This site asks a binder to solve several chemical problems at once: covering small hydrophobic side chains, hydrogen bonding to exposed loop backbone, and accommodating charges of both signs. The target is a Rieske domain-containing protein, and the binder is an antibody Fv, numbered sequentially along each chain. All structures and outcomes here are computed predictions about the interface, not measurements.

Target: MQYEQAQSMSVVYNLGLATRVPLGEGRTFTVGERTVAVFRTRSGALLATQAECPHQRGPLADGLLGGNVLVCPLHGYKFDIKTGLAVGHACGSLKTYTVELSDREEILLRVEDS

Starting design, the first lead: VH: DVQLQESGPSLVKPSQTLSLTCSVTGDPDSVEYWSWIRKFPGNRLEYMGYVNYEGDTAYNPSLKSRISITRDTSKNQYYLDLNSVTTEDTATYYCANYRGEYWGQGTLVTVSA VL: DIVLTQSPATLSVTPGNSVSLSCRASQSVSENLHWYQQKSHESPRLLIKYASDRLSGIPSRFRGRGRGTRFRLSINSVETEDFGMYFCQQDWDFPFTFGGGTKLEIK

Structure prediction before any mutation:
């Protein structure tokens, strides 16, 4: 289900109930032609990044999220999930996405669409 | 609104250390990363490195141990030190946030005997 | 390092016509490719992030597309204020790198 935004050149996708992403975990979603990893913090906040780590395409949804730091499961590369930049490593950056909860506890993901 | 300004010497002699300051005003995000980028004569841009809000750094390997990026968060200032400069380090130096949304005006640094 | 090759080096266009600028990466950068404009005596200005995401305030005549190794920046109906240098930049792998630029000039 797609939630249209007025004239802003962005599209909001409704990914369903937040319970699809357990607290403290991540899950991968297909969003249009993209694959996105959505995480839910232990406090219930939503965060979203590209699905694959820049280093050898590790599956970020399977990674560990502590505070703002996402740890890729493949080689342990760490990223600041709010900025996408690597922490303590010289590595590429992650694309991040705006994500929030609806009044019905649904995952609303914003994707810029030209 | 966030604004950046580079300051420092415009002329540095070979073998000296080039030191520049980036001053940030406005209300920047507290988790921002700050970068140094330089533009050589002939329009070639080089990403030099960044520092984050915790003091972690990443440096372009082409600069190896010559580069240091540091910060003073109480002043919202970010510093570039480039050791042992040569004439090949002549460039316009910019500070910017990591996403490239805010840039300073740039400062031309000439390395000449 | 990932090399970004921009073509053409110079593109001459009459205002009102449309153009497409090319950026090719030496290896895949996924969507981690950004476009900057730099006019004479100005700092770089970010236009497009992540291949296709236009920044707030950037006119809709600027459109980016691409993924992997081939990217394009289109400018529909070029306006006189659009002349200047255009750079692509990748942040998929460190060090982050820029293309050599395309100069957009009046024909």
């Amino acid at each position: 289900m797609q939630y249209e935004q007025a004239q802003s050149m962005s599209v909001v996708y409704n990914l369903g109930l937040a319970t699809r992403v357990p607290l403290g975990e991540g899950r991968t979603f297909t969003v249009g032609e993209r694959t996105v990893a959505v995480f839910r913090t232990r406090s219930g906040a939503l965060l979203a990044t590209q699905a694959e780590c820049p280093h050898q395409r590790g599956p970020l949804a399977d990674g560990l999220l502590g505070g703002n730091v996402l740890v890729c499961p493949l080689h342990g590369y760490k990223f600041d999930i709010k900025t996408g930049l690597a922490v303590g490593h010289a590595c590429g950056s992650l694309k991040t996405y705006t994500v929030e909860l609806s009044d019905r506890e649904e995952i609303l993901l914003r994707v810029e669409d030209s | 609104d966030v604004q950046l300004q580079e300051s420092g010497p415009s002329l540095v002699k070979p073998s000296q250390t080039l030191s520049l300051t980036c001053s940030v005003t406005g209300d920047p995000d507290s988790v921002e990363y700050w970068s140094w980028i330089r533009k050589f004569p002939g329009n070639r841009l080089e990403y030099m490195g960044y520092v984050n809000y915790e003091g972690d750094t990443a440096y372009n390997p082409s600069l190896k141990s010559r580069i240091s990026i540091t910060r003073d968060t109480s002043k919202n200032q970010y510093y570039l030190d480039l050791n042992s400069v040569t004439t090949e380090d002549t460039a316009t130096y910019y500070c910017a946030n990591y996403r490239g949304e805010y840039w300073g005006q740039g400062t031309l640094v000439t390395v000449s005997a | 390092d990932i090399v970004l090759t921009q073509s053409p080096a110079t593109l001459s266009v009459t205002p009102g016509n449309s153009v497409s600028l090319s950026c090719r990466a030496s290896q895949s950068v996924s969507e981690n490719l950004h476009w900057y404009q730099q006019k004479s005596h100005e700092s770089p200005r970010l236009l497009i992030k992540y291949a296709s995401d236009r920044l707030s305030g950037i006119p809709s005549r600027f459109r980016g597309r691409g993924r992997g190794t081939r990217f394009r920046l289109s400018i529909n109906s070029v306006e006189t204020e659009d002349f200047g240098m255009y750079f692509c930049q990748q942040d998929w792998d460190f060090p982050f790198t820029f293309g050599g630029g395309t100069k957009l000039e009046i024909k």

Trial 1. Heavy-chain R99, in CDR-H3, grazes target K82 and T83. What does R99Q do?

Prediction: It ranks worse, and the starting design stays. The variant cannot be placed reliably, so the cause is unclear.

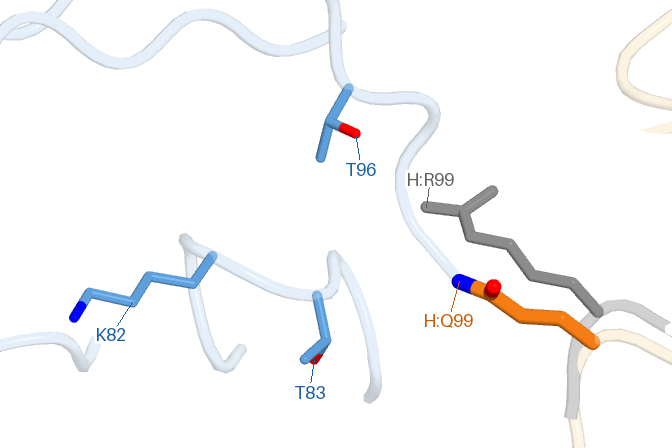
Heavy-chain R99Q near target K82 and T83, with the old side chain gray, the new one orange and target residues blue. These views use one predicted model apiece and draw its polar contacts as dashes; only those that persist from model to model count as bonds in the text.

Trial 2. Heavy-chain Y33, in CDR-H1, rests against target D80, T83 and L85. How does Y33D fare?

Prediction: It is predicted to impair binding and is dropped. The geometry is uncertain, but aspartate may be repelled by target D80.

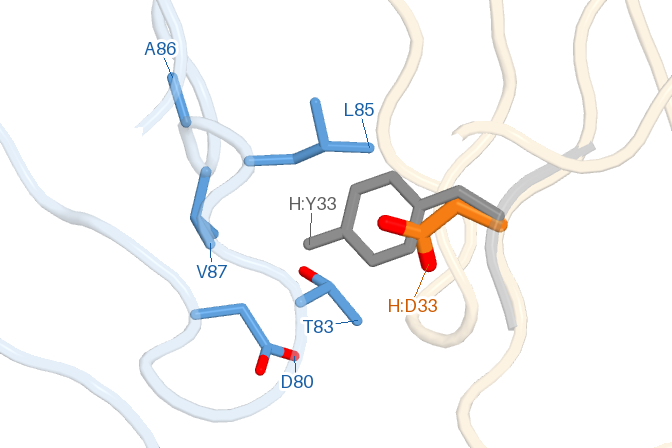
Heavy-chain Y33D, overlaid on the earlier pose, near target D80, T83 and L85.

Trial 3. Light-chain F94, in CDR-L3, covers target A90 and C91. What follows from heavy-chain Y33I + light-chain F94T?

Prediction: The pair ranks worse and is discarded, with no dependable pose. Lost aromatic packing at either position could be responsible.

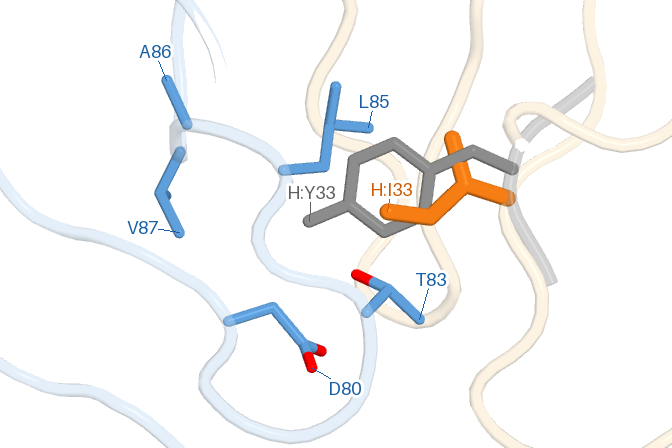
Heavy-chain Y33I near target D80, T83 and L85.

Trial 4. Heavy-chain E54 (CDR-H2) and light-chain S28 (CDR-L1) lack stable partners, while heavy-chain D56 (CDR-H2) skims target V87 and G88. What about heavy-chain E54D + D56F + R99Q with light-chain S28D?

Prediction: The set is predicted to improve binding and becomes the current lead. Heavy-chain F56 lies against target G88, H89 and A90, heavy-chain Q99 meets target L85, and heavy-chain D54 just reaches target V87. Light-chain D28 forms a salt bridge with target R57. Added packing and charge pairing probably help, though this trial cannot divide the credit. R99Q, unfavorable alone, is carried along.

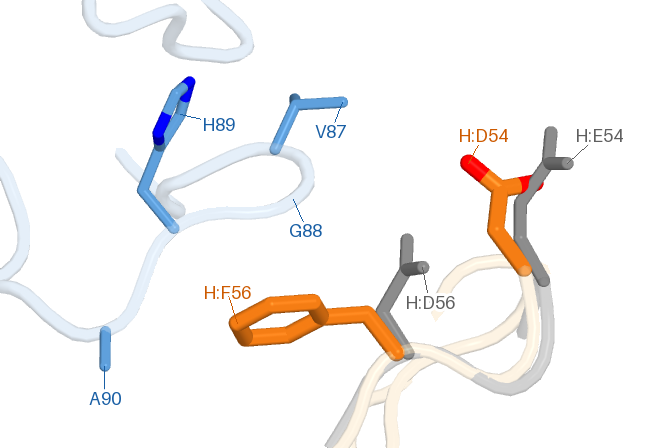
Heavy-chain E54D + D56F near target V87 through A90, with the old binder overlaid on the new pose.

Trial 5. Light-chain E31 (CDR-L1) forms salt bridges with target R34 and K95. Light-chain Y50 (CDR-L2) hydrogen bonds to target S93 and the L94 backbone, and leans on target L94 and K95. How does E31D + Y50N compare?

Prediction: It is predicted to bind far worse, so the current lead stands. No reliable pose emerges; the shorter side chains may fail to reach their partners.

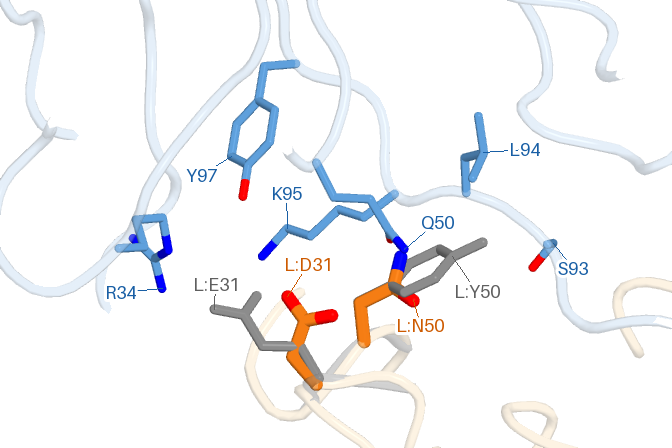
Light-chain E31D + Y50N, overlaid on the earlier pose, near target R34, S93, L94 and K95.

Trial 6. Light-chain N32, in CDR-L1, hydrogen bonds to the backbone of target S93. What is the effect of N32Y?

Prediction: This substitution ranks far worse and is rejected. Its placement is uncertain, but a bulky ring plausibly cannot fit where the small amide meets the backbone.

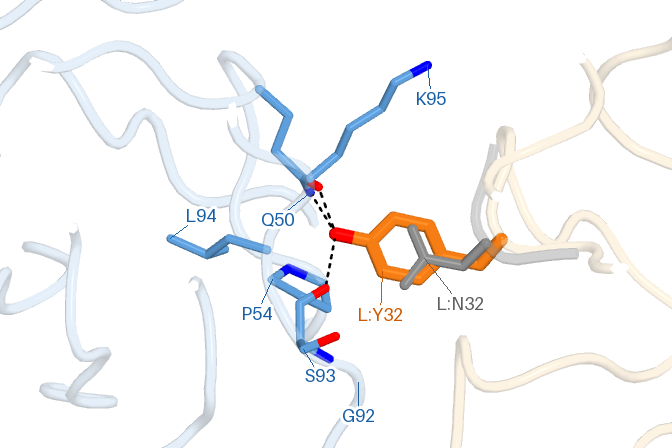
Light-chain N32Y near target G92, S93 and L94.

Trial 7. Light-chain E31 pairs with target R34 and K95, and light-chain S52 (CDR-L2) brushes target E112 and S114. What happens with E31N + S52G?

Prediction: Together they are predicted to diminish binding, and neither is kept. Losing the negative charge is a likely cause, though without a trustworthy pose or separate tests, glycine's flexibility cannot be excluded.

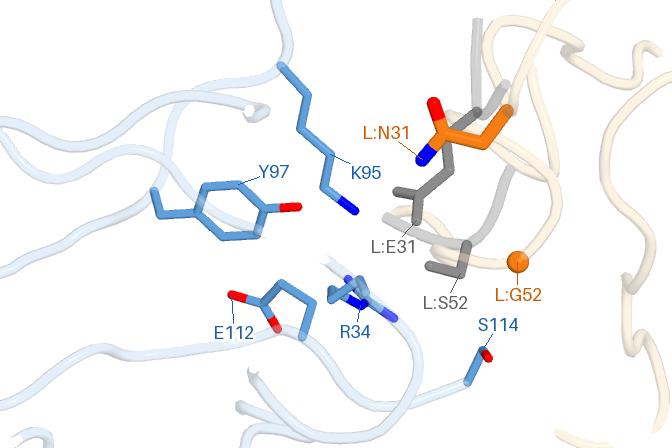
Light-chain E31N + S52G near target R34, K95, E112 and S114.

Trial 8. In the current lead, heavy-chain Y33 contacts target L85 and A86 and hydrogen bonds to the latter's backbone. Where does Y33A rank?

Prediction: About level, and the current lead is retained. Alanine makes no lasting contact, and heavy-chain Q99 and light-chain Y50 lose target L85 and L94 respectively, while light-chain R54 gains target S114. The ring seems dispensable here, so Y33D may have suffered from its charge or its different background.

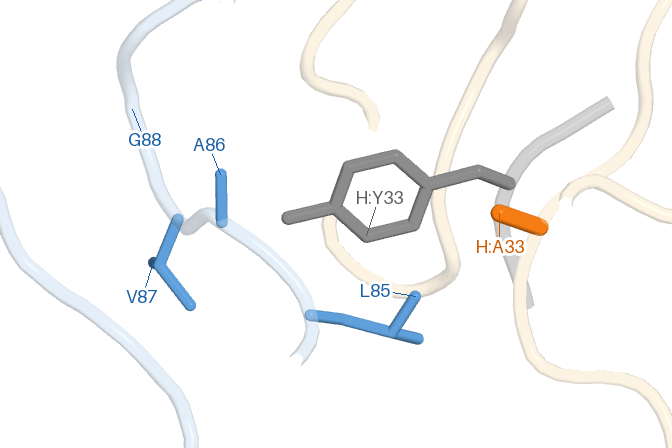
Heavy-chain Y33A near target L85 and A86.

Trial 9. Heavy-chain Y98 (CDR-H3) sits against target L85 and S93 and hydrogen bonds to the target C91 backbone. Light-chain F96 (CDR-L3) touches target C91 and G92. What comes of heavy-chain Y98H + light-chain F96P?

Prediction: The pair is predicted to boost binding and becomes the current lead. Histidine keeps only target L85, and proline has no stable partner. Elsewhere, the light-chain D28 backbone hydrogen bonds to target R57, and light-chain R67 meets target E33. The local contacts do not explain the gain; proline may reshape its loop.

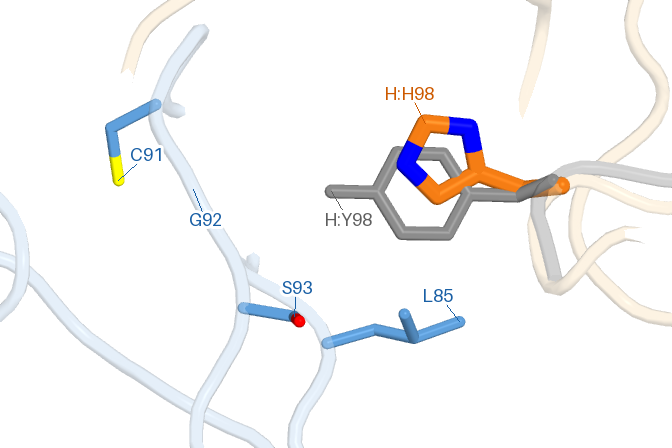
Heavy-chain Y98H near target L85, C91 and S93.

Trial 10. Heavy-chain Y50 (CDR-H2) hydrogen bonds to the target H89 backbone. In the light chain, Y50 spans target S93 to K95, D53 (CDR-L2) pairs with target K95 and touches target E112, and D91 (CDR-L3) hydrogen bonds to target S93. How does heavy-chain Y50G with light-chain Y50F + D53L + D91T fare?

Prediction: It ranks far worse and is set aside, without a credible pose. Several polar contacts are probably disrupted together, and no single substitution can be blamed.

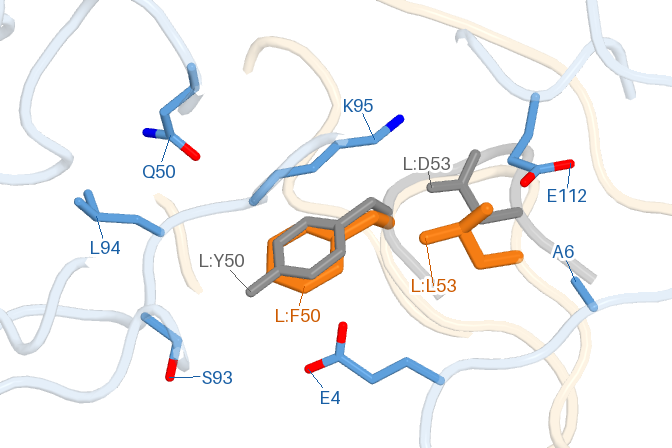
Light-chain Y50F + D53L near target S93, L94, K95 and E112.

Trial 11. Light-chain Y50 still engages target S93, L94 and K95. What does Y50N do alone?

Prediction: It is predicted to impair binding severely, so tyrosine stays. The pose is unresolved, but asparagine likely lacks the ring's reach and surface. This substitution could account for trial 5, leaving the effect of light-chain E31D unknown.

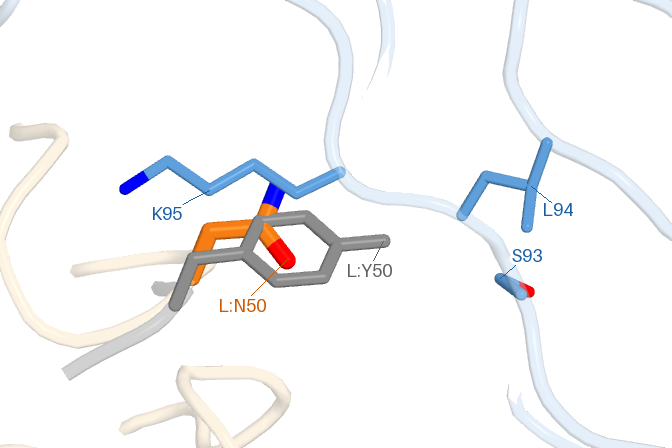
Light-chain Y50N near target S93, L94 and K95.

Trial 12. Heavy-chain F56 now covers target G88 and H89. What follows from the reversal F56D?

Prediction: The variant ranks worse, and phenylalanine remains. Aspartate touches only target G88, and light-chain D28, R67 and W92 each lose a contact. This suggests that the ring, suited to lying on a flat stretch of loop, contributed in trial 4.

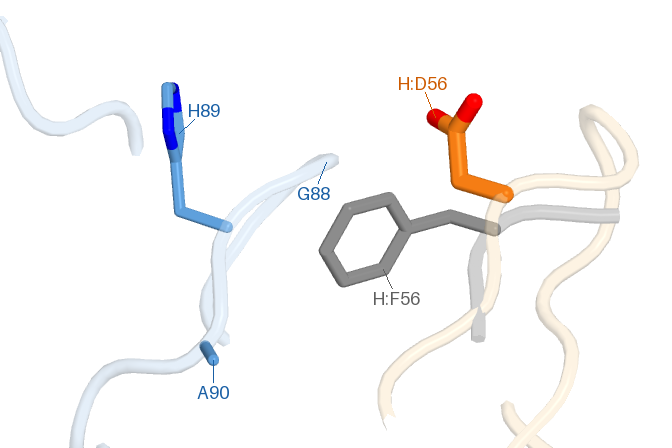
Heavy-chain F56D near target G88, H89 and A90.

Trial 13. Heavy-chain H98 rests on target L85. What follows from the reversal H98Y?

Prediction: The variant is predicted to bind better and becomes the current lead. Tyrosine also contacts target L85, perhaps covering it more fully, and light-chain S52 gains a hydrogen bond to the target E112 backbone. Only light-chain F96P now separates this design from that of trial 4, which points to proline as the useful change in trial 9.

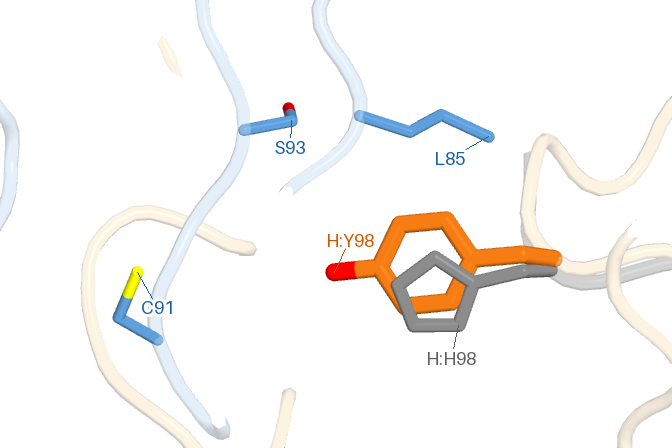
Heavy-chain H98Y near target L85, C91 and S93.

Trial 14. Heavy-chain Y33 contacts target L85 and A86. Light-chain N32 and Y50 hold target S93 to K95, and light-chain F94 covers target A90 and C91. What about heavy-chain Y33D with light-chain N32V + Y50K + F94W?

Prediction: The combination is predicted to diminish binding sharply and is dropped. It cannot be positioned with confidence; lost hydrogen bonds and a lysine facing target K95 are possible causes.

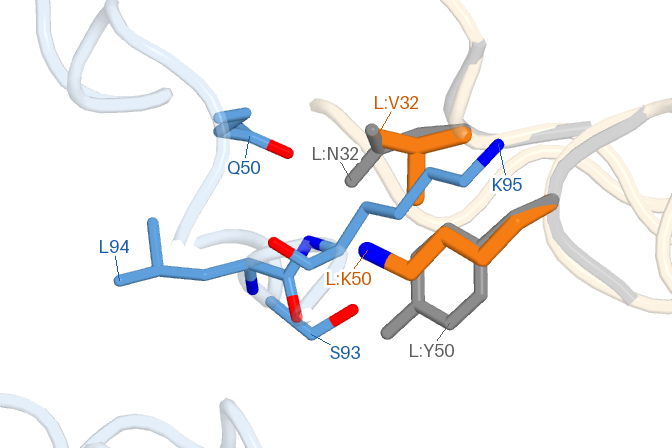
Light-chain N32V + Y50K, overlaid on the earlier pose, near target S93, L94 and K95.

Trial 15. Heavy-chain N52 (CDR-H2) grazes target G88. In the light chain, S52 bonds to the target E112 backbone, R54 (CDR-L2) touches target M9, and D93 (CDR-L3) skims target G92. How does heavy-chain N52D with light-chain S52N + R54T + D93E compare?

Prediction: Predicted binding is essentially unchanged, and the current lead stays. Light-chain N52 keeps the backbone bond, presses on target E112 and hydrogen bonds to target K95, but light-chain T54 loses target M9. The other two positions remain marginal. Gains and losses may cancel.

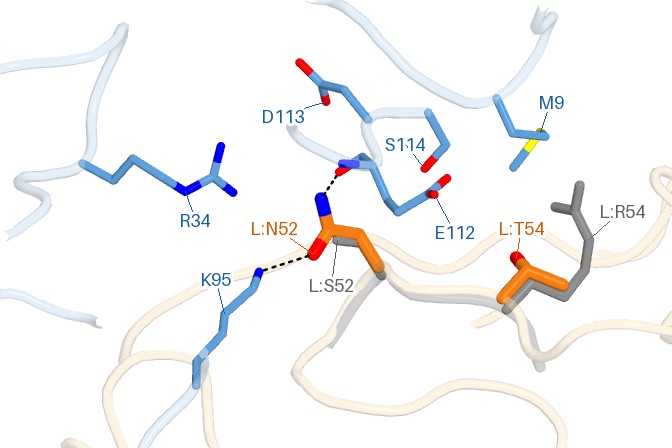
Light-chain S52N + R54T near target M9, K95 and E112.

Trial 16. Heavy-chain Y98 lies on target L85, and light-chain D53 forms a salt bridge with target K95 beside target E112. What does heavy-chain Y98L + light-chain D53L do?

Prediction: It ranks far worse and is not kept. Heavy-chain L98 scarcely reaches target L85, while light-chain L53 touches target K95 and E112 but cannot pair charges. Light-chain D28 and S52 also lose hydrogen bonds. Thinner packing and the missing salt bridge may both matter.

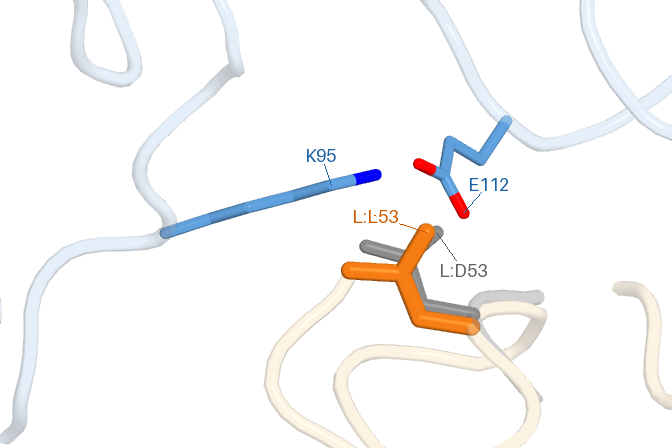
Light-chain D53L near target K95 and E112.

Trial 17. Heavy-chain Y33 meets target L85 and A86. In the light chain, D28 pairs with target R57, E31 with target R34 and K95, and D91 bonds to target S93. Where does heavy-chain Y33L with light-chain D28A + E31K + D91V rank?

Prediction: Far worse, leaving the current lead in place. No pose is convincing, but removing three acidic groups and placing lysine near target R34 and K95 probably spoils the charge match.

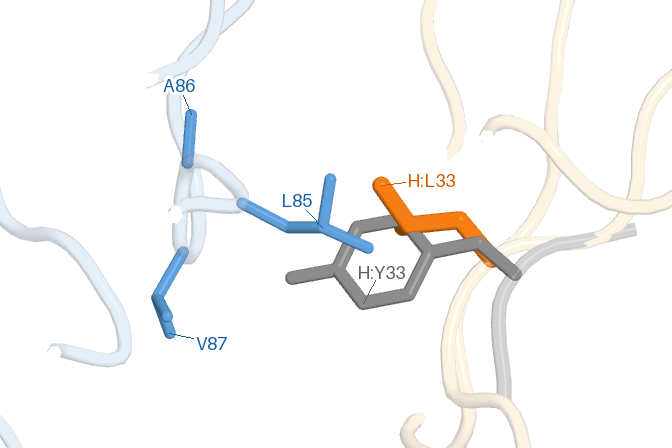
Heavy-chain Y33L, overlaid on the earlier pose, near target L85, A86 and V87.

The best design overall comes from trial 13 and carries heavy-chain E54D + D56F + R99Q with light-chain S28D + F96P. It ranks far better than the start, and its interface is predicted with confidence.

Final design: VH: DVQLQESGPSLVKPSQTLSLTCSVTGDPDSVEYWSWIRKFPGNRLEYMGYVNYDGFTAYNPSLKSRISITRDTSKNQYYLDLNSVTTEDTATYYCANYQGEYWGQGTLVTVSA VL: DIVLTQSPATLSVTPGNSVSLSCRASQDVSENLHWYQQKSHESPRLLIKYASDRLSGIPSRFRGRGRGTRFRLSINSVETEDFGMYFCQQDWDFPPTFGGGTKLEIK

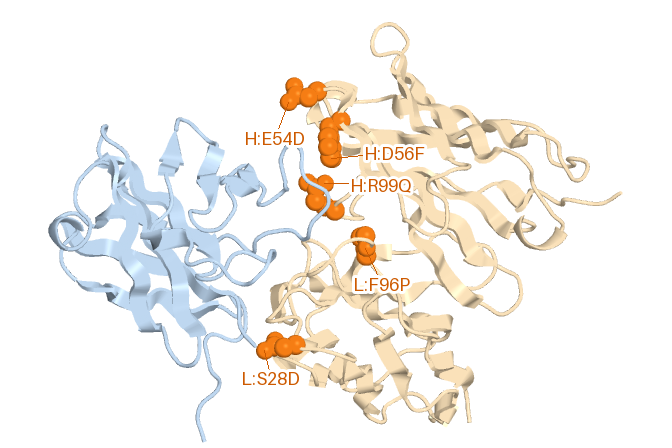
The final complex, with the target pale blue, the binder pale orange and side chains that differ from the start as orange spheres.

The predictions favor acidic light-chain residues facing the target's basic ones: D28 toward target R57, E31 toward target R34 and K95, and D53 toward target K95. Along target S93 to K95, they favor tyrosine at light-chain 50 and a compact amide at light-chain 32, with light-chain D91 supplying further hydrogen bonds.

Elsewhere they favor rings: heavy-chain F56 on target G88 and H89, heavy-chain Y98 on target L85 and, less certainly, light-chain F94 on target A90 and C91. Proline is preferred to phenylalanine at light-chain 96 despite making no steady contact, and heavy-chain 33 tolerates alanine. The changes to avoid, by these predictions, are aspartate at heavy-chain 33 or 56, bulk at light-chain 32, a short side chain at light-chain 50, and neutralizing or reversing the charges around target K95.